Reading a nanobody interface with a DUF4352 protein

The target, a DUF4352 domain-containing protein from Candidatus Pacearchaeota: MVEEGVTKFGKNIKLVCDDVNFEASYSAGTISIANTGNVPIFRVSLQMTTGGNYQTKDITEFSGGSSWPTNGLNQGGTFSGTIDVGSAEKIIVSPILIGTSAKGKKTFICGGQYGQELAV

The starting nanobody: QVQLVESGGGLVQAGGSLRLSCAASRRISSNNPIAWFRQAPGKEREFVAKIGWIFGVATYGDSVKGRFTISRDNAEYLVYLQMDSLKPEDTAVYYCAAQKRSGYLVGPEYFGYWGQGTQVTVSS

Predicted starting complex, target first:
């Protein structure tokens, strides 16, 4: 199967990552996320790093993340929740977008340069 | 004219302190993190510090960690770099820059707006 492109706002969803803007903070077991751009953030992915190893979870996989807005964090919105990151030394928070493919809605993780690194 | 404007550079003896200021123009969205970079003669621009506008989360380059402090003024669009325990190797042109979009990678290519720079010279 040839994987079809996922689009949002009339363009390839990977290009929409360039338009996402957000801030994140982690303190005392609480993550805070603010959507400072105009692209809704459907969810966020958390990469938790200990030494040379890492584990990645969607924010809704945490009990404190279950209150993430169902239709995403819209422009100007903020989220705060208790997130147990275990023994992680740092967290990388990456936006997850939702777009349209020929086969329906599909998510895309804006990784790499688009994430926010937080000290634990 | 609608830019980032640095001030506060100058000549200071080693061990001294200096405070740089960055004023953002109305074109710089409150949504763009502000950073300081520096460039010594013959070297590439080096990331110094970054601060977010919403939560005030600060990030530092390894060479300045513990000696430099980035902060912001709640009166909007003012960012400061307090430089303590200055060393001759801190001598450089210091630039204020705004990130094109949020992200943890801090190479110069991720910044879309740049000031003109202010010279800091640390004598021995």
């Amino acid at each position: 199967m040839v994987e079809e492109g996922v689009t949002k706002f009339g363009k390839n969803i990977k290009l929409v990552c360039d338009d996402v803007n957000f801030e994140a903070s982690y303190s005392a077991g609480t993550i805070s996320i603010a959507n400072t751009g105009n692209v809704p953030i459907f969810r966020v992915s958390l990469q938790m790093t200990t030494g040379g190893n890492y584990q990645t979870k969607d924010i809704t996989e945490f009990s404190g993340g279950s209150s993430w807005p169902t239709n995403g964090l819209n422009q100007g919105g903020t989220f705060s929740g208790t997130i147990d990151v275990g023994s992680a030394e740092k967290i990388i928070v990456s936006p997850i977008l939702i777009g349209t493919s020929a086969k329906g809605k599909k998510t895309f993780i804006c990784g790499g340069q688009y994430g926010q690194e937080l000290a634990v | 004219q609608v830019q980032l404007v640095e001030s506060g550079g100058g000549l200071v003896q080693a061990g001294g302190s200096l405070r740089l200021s960055c004023a953002a123009s109305r074109r710089i969205s409150s949504n763009n993190p502000i950073a300081w970079f520096r460039q010594a003669p013959g070297k590439e621009r080096e990331f110094v510090a970054k601060i977010g506008w919403i939560f005030g989360v600060a990030t530092y380059g390894d060479s300045v960690k513990g000696r430099f402090t980035i902060s912001r003024d709640n009166a909007e669009y003012l960012v400061y770099l307090q430089m303590d325990s200055l060393k001759p190797e801190d001598t450089a042109v210091y630039y204020c820059a705004a990130q094109k979009r949020s992200g943890y990678l801090v190479g110069p290519e991720y910044f879309g707006y740049w000031g003109q720079g202010t010279q800091v010279t640390v004598s021995s």

Numbering is sequential along each chain, with no antibody scheme. The binder's CDR2 loop lies against target strand residues Glu23 to Ser25 and Ser32 to Ala34. Its CDR3 loop reaches target Asp18 to Phe22 and Gln113 to Glu117, both a mix of helix, loop and strand. All structures and binding effects here come from a prediction model, not from laboratory tests. Every swap is in the binder, and each variant is made from and compared with the running best, initially the starting nanobody.

The first variant combines Ile54→Tyr in CDR2 with Tyr110→Phe in CDR3. Ile54 touches target Glu23, Ala34 and Thr36, and Tyr110 touches target Gln113. Predicted binding is essentially unchanged, so neither swap is kept. Both new rings preserve the old contacts, and Tyr54 also reaches target Thr78, with no evident benefit.

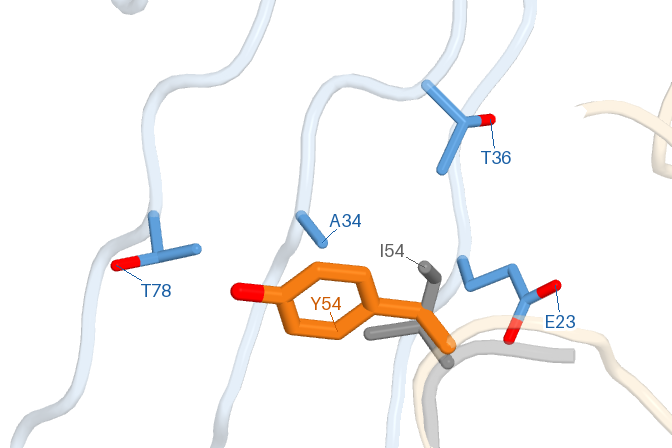
Ile54→Tyr near target Glu23, Ala34, Thr36 and Thr78, with the old side chain gray, the new one orange and target residues blue. Here and below, any dashes link polar atoms that lie close in one sampled model; the discussion ignores those that don't recur across predictions.

Ser102→Leu comes with Tyr110→Glu. Ser102, in CDR3, hydrogen bonds to target Asn21 and the Phe22 backbone, while Tyr110 rests against target Gln113. This variant is predicted to bind far worse and cannot be placed reliably. Leucine's side chain cannot hydrogen bond, and glutamate brings negative charge toward an acidic site, so either could be responsible.

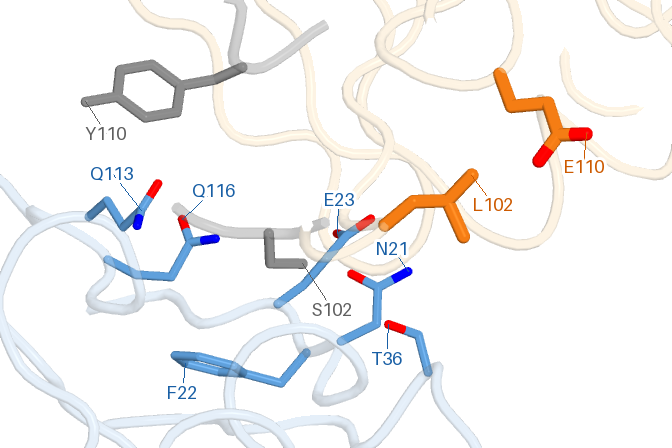
Ser102→Leu and Tyr110→Glu, laid onto the earlier pose, near target Asn21, Phe22 and Gln113.

Asn32→Pro alters a CDR1 residue that only grazes target Asn21. The swap is predicted to boost binding and joins the running best. Pro32 makes no lasting target contact. Elsewhere, binder Ser102 gains a hydrogen bond to the target Val20 backbone, while binder Asn31, Arg101 and Ser102 lose others. These contacts do not explain the gain, though proline may usefully stiffen the loop.

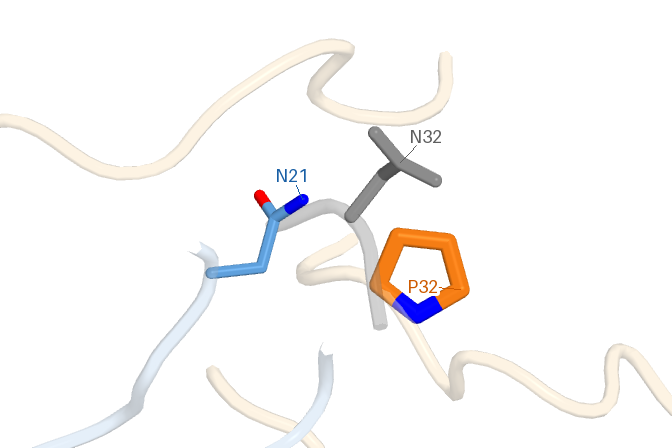
Asn32→Pro beside target Asn21.

In CDR2, Gly52→Asp is paired with Val57→Ile. Gly52 brushes target Glu23, and Val57 sits against target Ser25. Predicted binding is weaker. Asp52 puts its negative charge beside that of Glu23, a plausible source of repulsion. However, Ile57 also draws away from Ser25 and CDR3's hydrogen bonds rearrange, so the cause is uncertain.

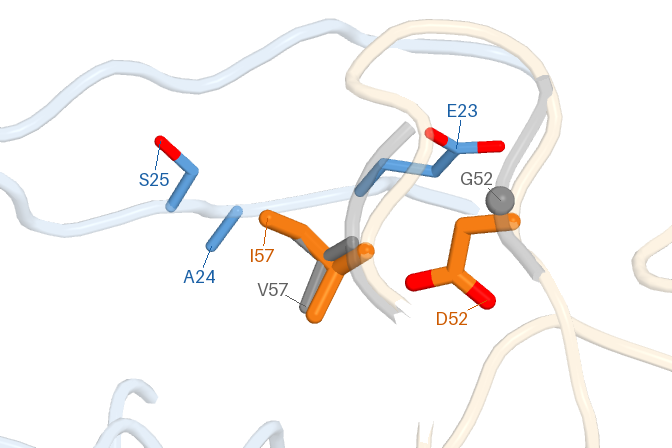
Gly52→Asp and Val57→Ile near target Glu23, Ala24 and Ser25.

Trp53→Asn and Phe55→Tyr change two CDR2 residues that form backbone hydrogen bonds with target Glu23. The Phe55 ring also lies across target Glu23 to Ser25 and Ser32 to Ala34. The pair is predicted to diminish binding. All those contacts survive, and Tyr55 adds a hydrogen bond to the target Ile33 backbone, so the contacts offer no explanation. Burying a hydroxyl may be costly, or tryptophan may support the loop.

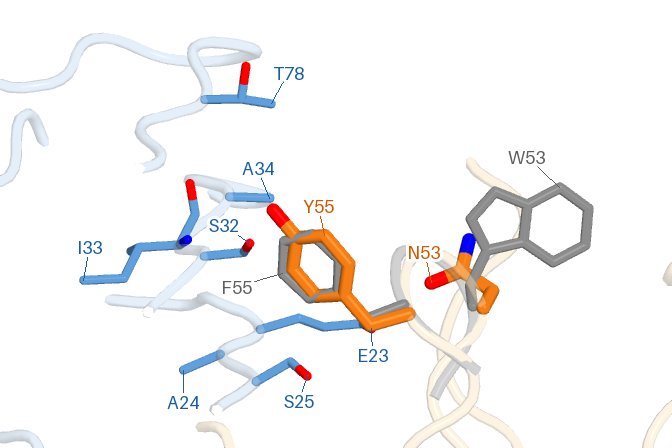
Trp53→Asn and Phe55→Tyr near target Glu23 to Ser25 and Ser32 to Ala34.

Tyr104→Leu and Leu105→Tyr exchange two CDR3 neighbours. In the running best, Tyr104 shares a backbone hydrogen bond with target Gly115, and Leu105 touches target Gln113. The variant is predicted to bind better, and both swaps are carried forward. Leu104 pairs its backbone with both Gln113 and Gly115 and leans on Gln113 and target Glu117. Tyr105 keeps the Gln113 contact, and binder Tyr110 gains a hydrogen bond there. The exchange probably seats the loop more closely, though neither swap can take sole credit.

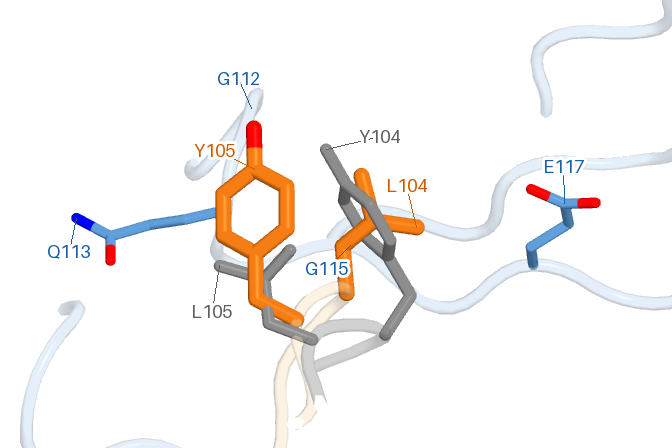
Tyr104→Leu and Leu105→Tyr near target Gln113, Gly115 and Glu117.

Leu104→Gly removes the side chain lying against target Gln113 and Glu117. Predicted binding weakens. Gly104 retains only the backbone bond to target Gly115, and binder Arg101 loses its close fit against target Asp18. A side chain here seems to help hold the backbone in place, which flexible glycine does poorly.

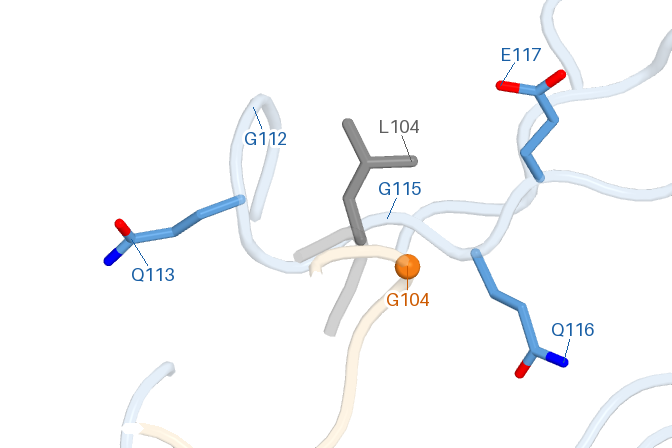
Leu104→Gly near target Gln113, Gly115 and Glu117.

Lys100→His and Arg101→His replace two basic CDR3 residues. Lys100 skims target Asn21, whereas Arg101 forms a salt bridge with target Asp18. Predicted binding is much weaker. His100 has no stable contact, and His101 only grazes Asp18 and Asn21. Histidine is shorter and mostly uncharged at neutral pH, making the lost salt bridge the likeliest cause, although two positions change.

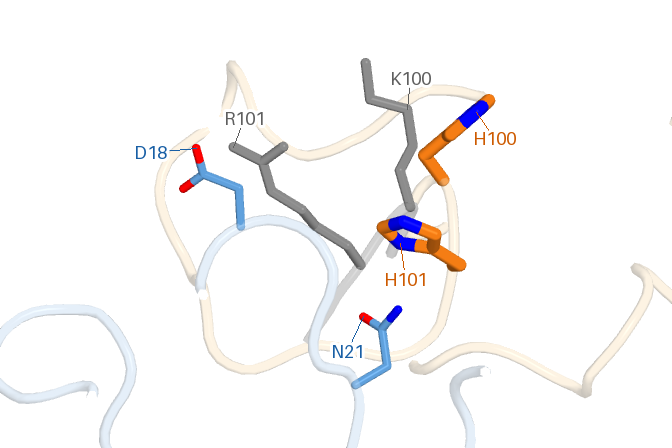
Lys100→His and Arg101→His near target Asp18 and Asn21, with the old binder laid onto the new pose.

Gly52→Arg puts a positive charge where glycine lightly meets target Glu23. It is predicted to diminish binding greatly. Arg52 touches Glu23 and hydrogen bonds to target Gln116, but binder Ile54 loses target Ala34 and binder Tyr110 loses its bond to target Gln113. Despite the complementary charge, the bulk probably disturbs both loops.

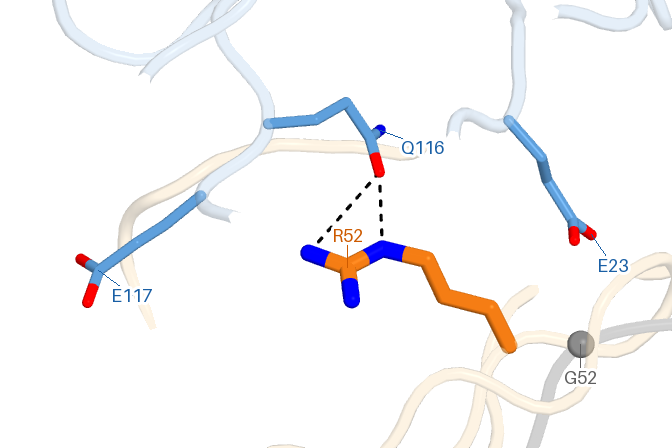
Gly52→Arg near target Glu23, Gln116 and Glu117.

Arg101→Glu and Tyr105→Asp make acidic the residues that meet target Asp18 and Gln113, respectively. The variant is predicted to bind far worse, with no dependable bound structure. Glu101 would turn a salt bridge into repulsion, and Asp105 would replace a broad ring with more negative charge. Both could contribute.

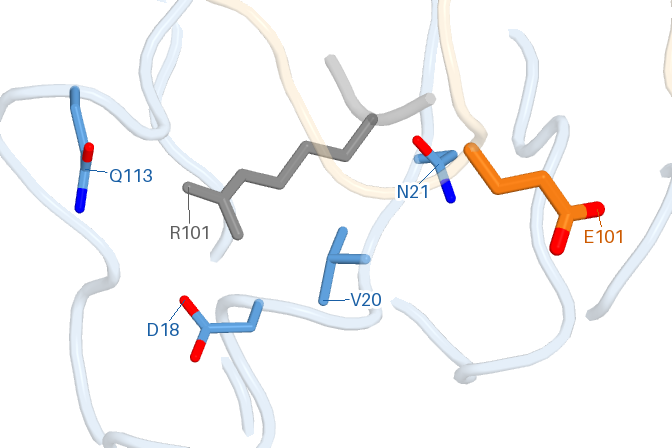
Arg101→Glu near target Asp18, Val20, Asn21 and Gln113.

Leu104→Lys offers a long, charged side chain where leucine meets target Gln113 and Glu117. Predicted binding stays about level, and leucine remains. Lys104 keeps both backbone bonds and the Gln113 contact but forms no salt bridge with Glu117. Its hydrocarbon stem can apparently stand in for leucine, as glycine cannot.

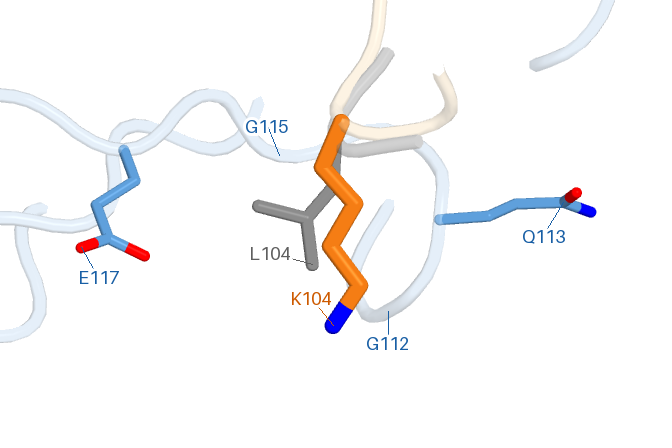
Leu104→Lys near target Gln113, Gly115 and Glu117.

Ile54→Gly is combined with Gly103→Leu. Ile54 covers target Glu23, Ala34 and Thr36, while Gly103, in CDR3, runs lightly along target Gln113 to Gln116. Predicted binding drops sharply, and the binder's placement becomes uncertain. One swap strips away a hydrophobic contact and the other may crowd a close approach, but their effects cannot be separated.

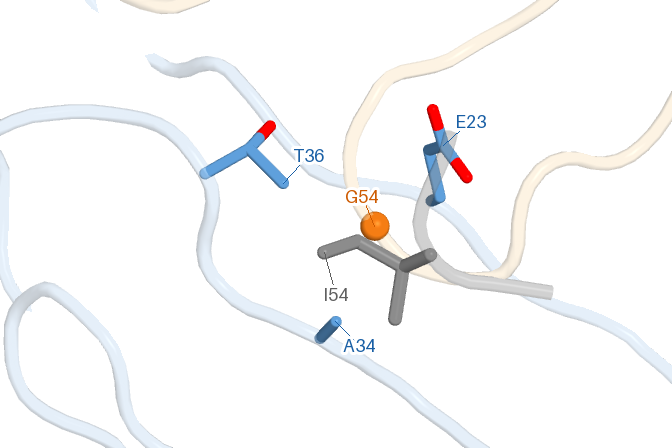
Ile54→Gly near target Glu23, Ala34 and Thr36.

Pro33→Leu in CDR1 accompanies Gly103→Val. Pro33 just reaches target Glu23, and Gly103 skirts target Gln113 to Gln116. Together they are predicted to bind much worse. Leu33 makes no consistent contact, and Val103 presses on Gln113. Binder Ser30 and Asn31 gain hydrogen bonds, but binder Ser102 and Tyr110 lose theirs to target Phe22 and Gln113. Crowding at position 103 would fit both variants there, although losing the rigid proline may also matter.

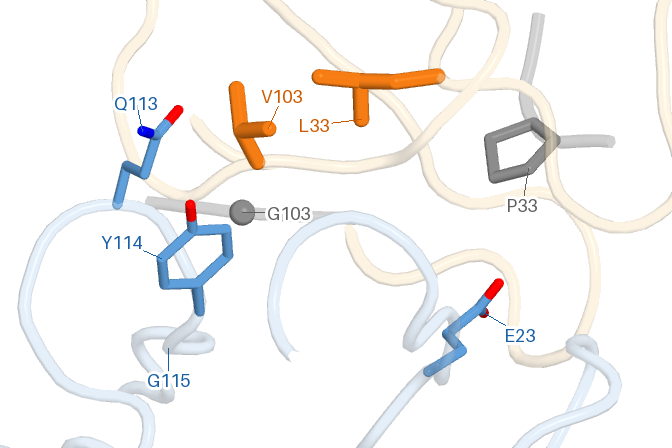
Pro33→Leu and Gly103→Val near target Glu23, Gln113, Tyr114 and Gly115.

Arg101→Pro and Tyr105→Trp alter the salt bridge partner of target Asp18 and the ring beside target Gln113. The swaps are predicted to diminish binding severely, and no trustworthy complex emerges. Proline cannot form a salt bridge and restricts the backbone, which may be enough, but tryptophan's part is unknown.

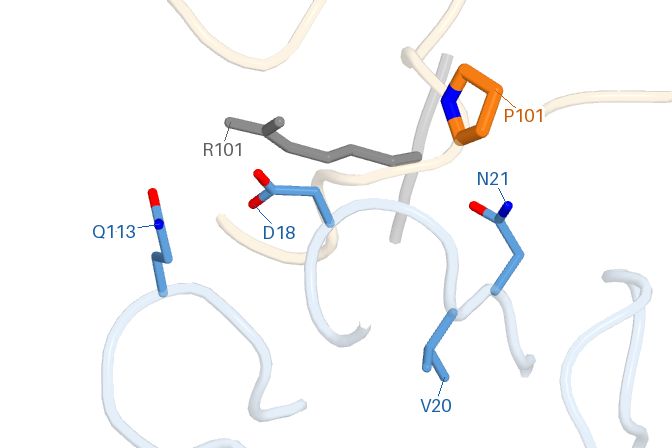
Arg101→Pro near target Asp18, Val20, Asn21 and Gln113.

Gly52→Ser is tried with Leu104→Gly, at positions bordering target Glu23 and target Gln113 and Glu117, respectively. The variant is predicted to bind worse. Ser52 hydrogen bonds to Glu23, while Gly104 again loses its backbone bond to Gln113. Leu104→Gly alone has a similar effect, so serine offers no rescue but does no clear harm.

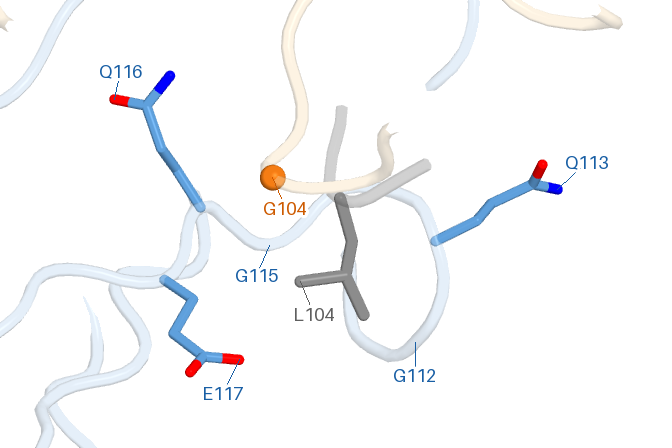
Leu104→Gly near target Gln113, Gly115, Gln116 and Glu117.

Ser102→Gln and Gly107→Pro both fall in CDR3. Ser102 hydrogen bonds with target Val20, Asn21 and Phe22, whereas Gly107 has no regular target contact. Predicted binding is stronger, and both swaps enter the running best. Gln102 gives up the Val20 and Phe22 bonds but stays against Asn21 and Phe22, reaching across to bond with the target Tyr114 backbone and Gln116. A longer polar side chain thus links two target segments. Pro107 stays clear of the target but may stiffen the loop, so either swap could help.

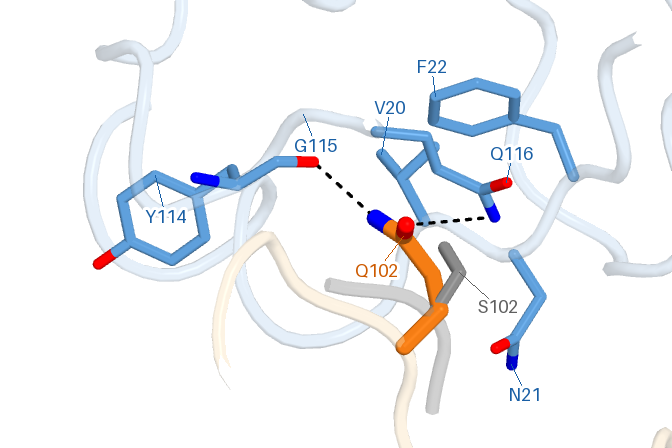
Ser102→Gln among target Asn21, Phe22, Tyr114 and Gln116.

Phe55→Leu and Arg101→Lys keep the hydrophobic character facing the target's strands and the positive charge facing target Asp18. The variant is predicted to bind far worse and has no convincing placement. Leucine lacks the flat ring, and lysine has less reach than arginine, so either might fit poorly.

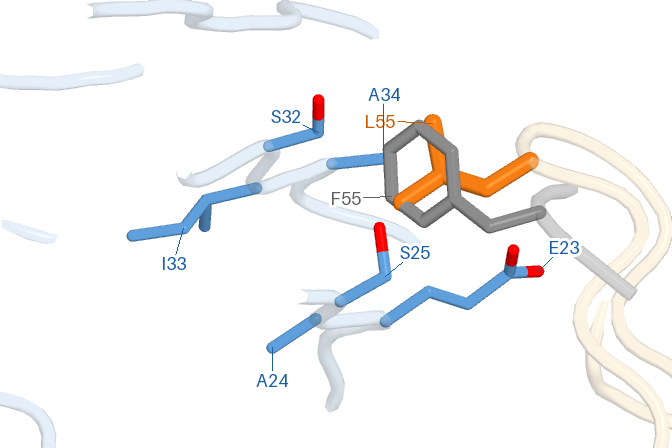
Phe55→Leu near target Glu23 to Ser25 and Ser32 to Ala34.

Phe55→Leu alone replaces the ring spanning target Glu23 to Ser25 and Ser32 to Ala34. Predicted binding is much weaker. Leu55 keeps the backbone bond and most neighbours but loses Ser25, suggesting that it covers the strands less fully. This swap could account for the previous result, leaving lysine's effect at position 101 unresolved.

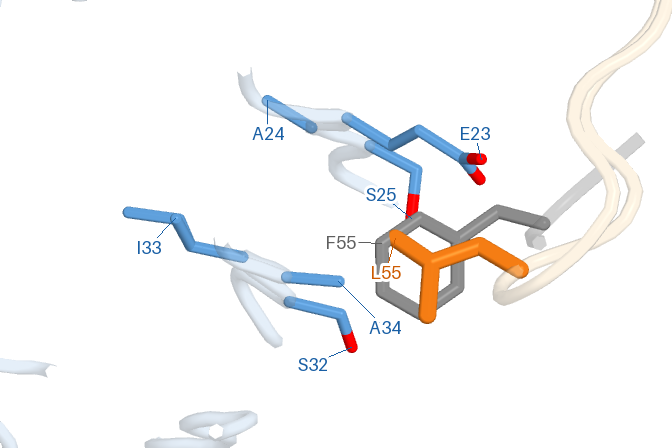
Phe55→Leu as a single swap, near target Ala24, Ser25, Ser32 and Ala34.

The best design overall carries Asn32→Pro, Ser102→Gln, Tyr104→Leu, Leu105→Tyr and Gly107→Pro. It is predicted to bind far better than the starting nanobody, with a confidently modelled interface.

Its sequence: QVQLVESGGGLVQAGGSLRLSCAASRRISSNPPIAWFRQAPGKEREFVAKIGWIFGVATYGDSVKGRFTISRDNAEYLVYLQMDSLKPEDTAVYYCAAQKRQGLYVPPEYFGYWGQGTQVTVSS

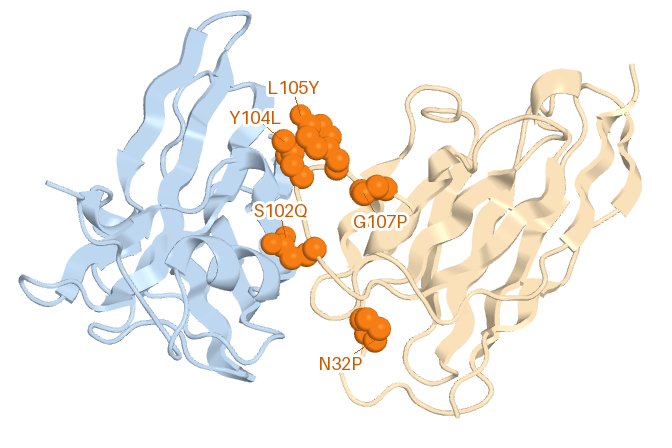
The final complex, with the target pale blue, the binder pale orange and side chains that differ from the start as orange spheres.

Against this target, the predictions favor a CDR2 whose residues 53 to 55 make backbone hydrogen bonds with target Glu23, with Phe55 spread over the strands and a sizeable hydrophobic residue at 54. In CDR3 they favor Arg101 facing target Asp18, a polar Gln102 linking target Asn21 to Tyr114 and Gln116, and leucine or lysine at 104, with its backbone paired to target Gln113 and Gly115. Proline at binder position 32 helps, and at 107 it may. The clearest things to avoid are leucine at 55, arginine at 52 and glycine at 104. Paired swaps also argue, less firmly, against side chains at 103, losing the charge at 101, and acidic residues facing this already acidic site.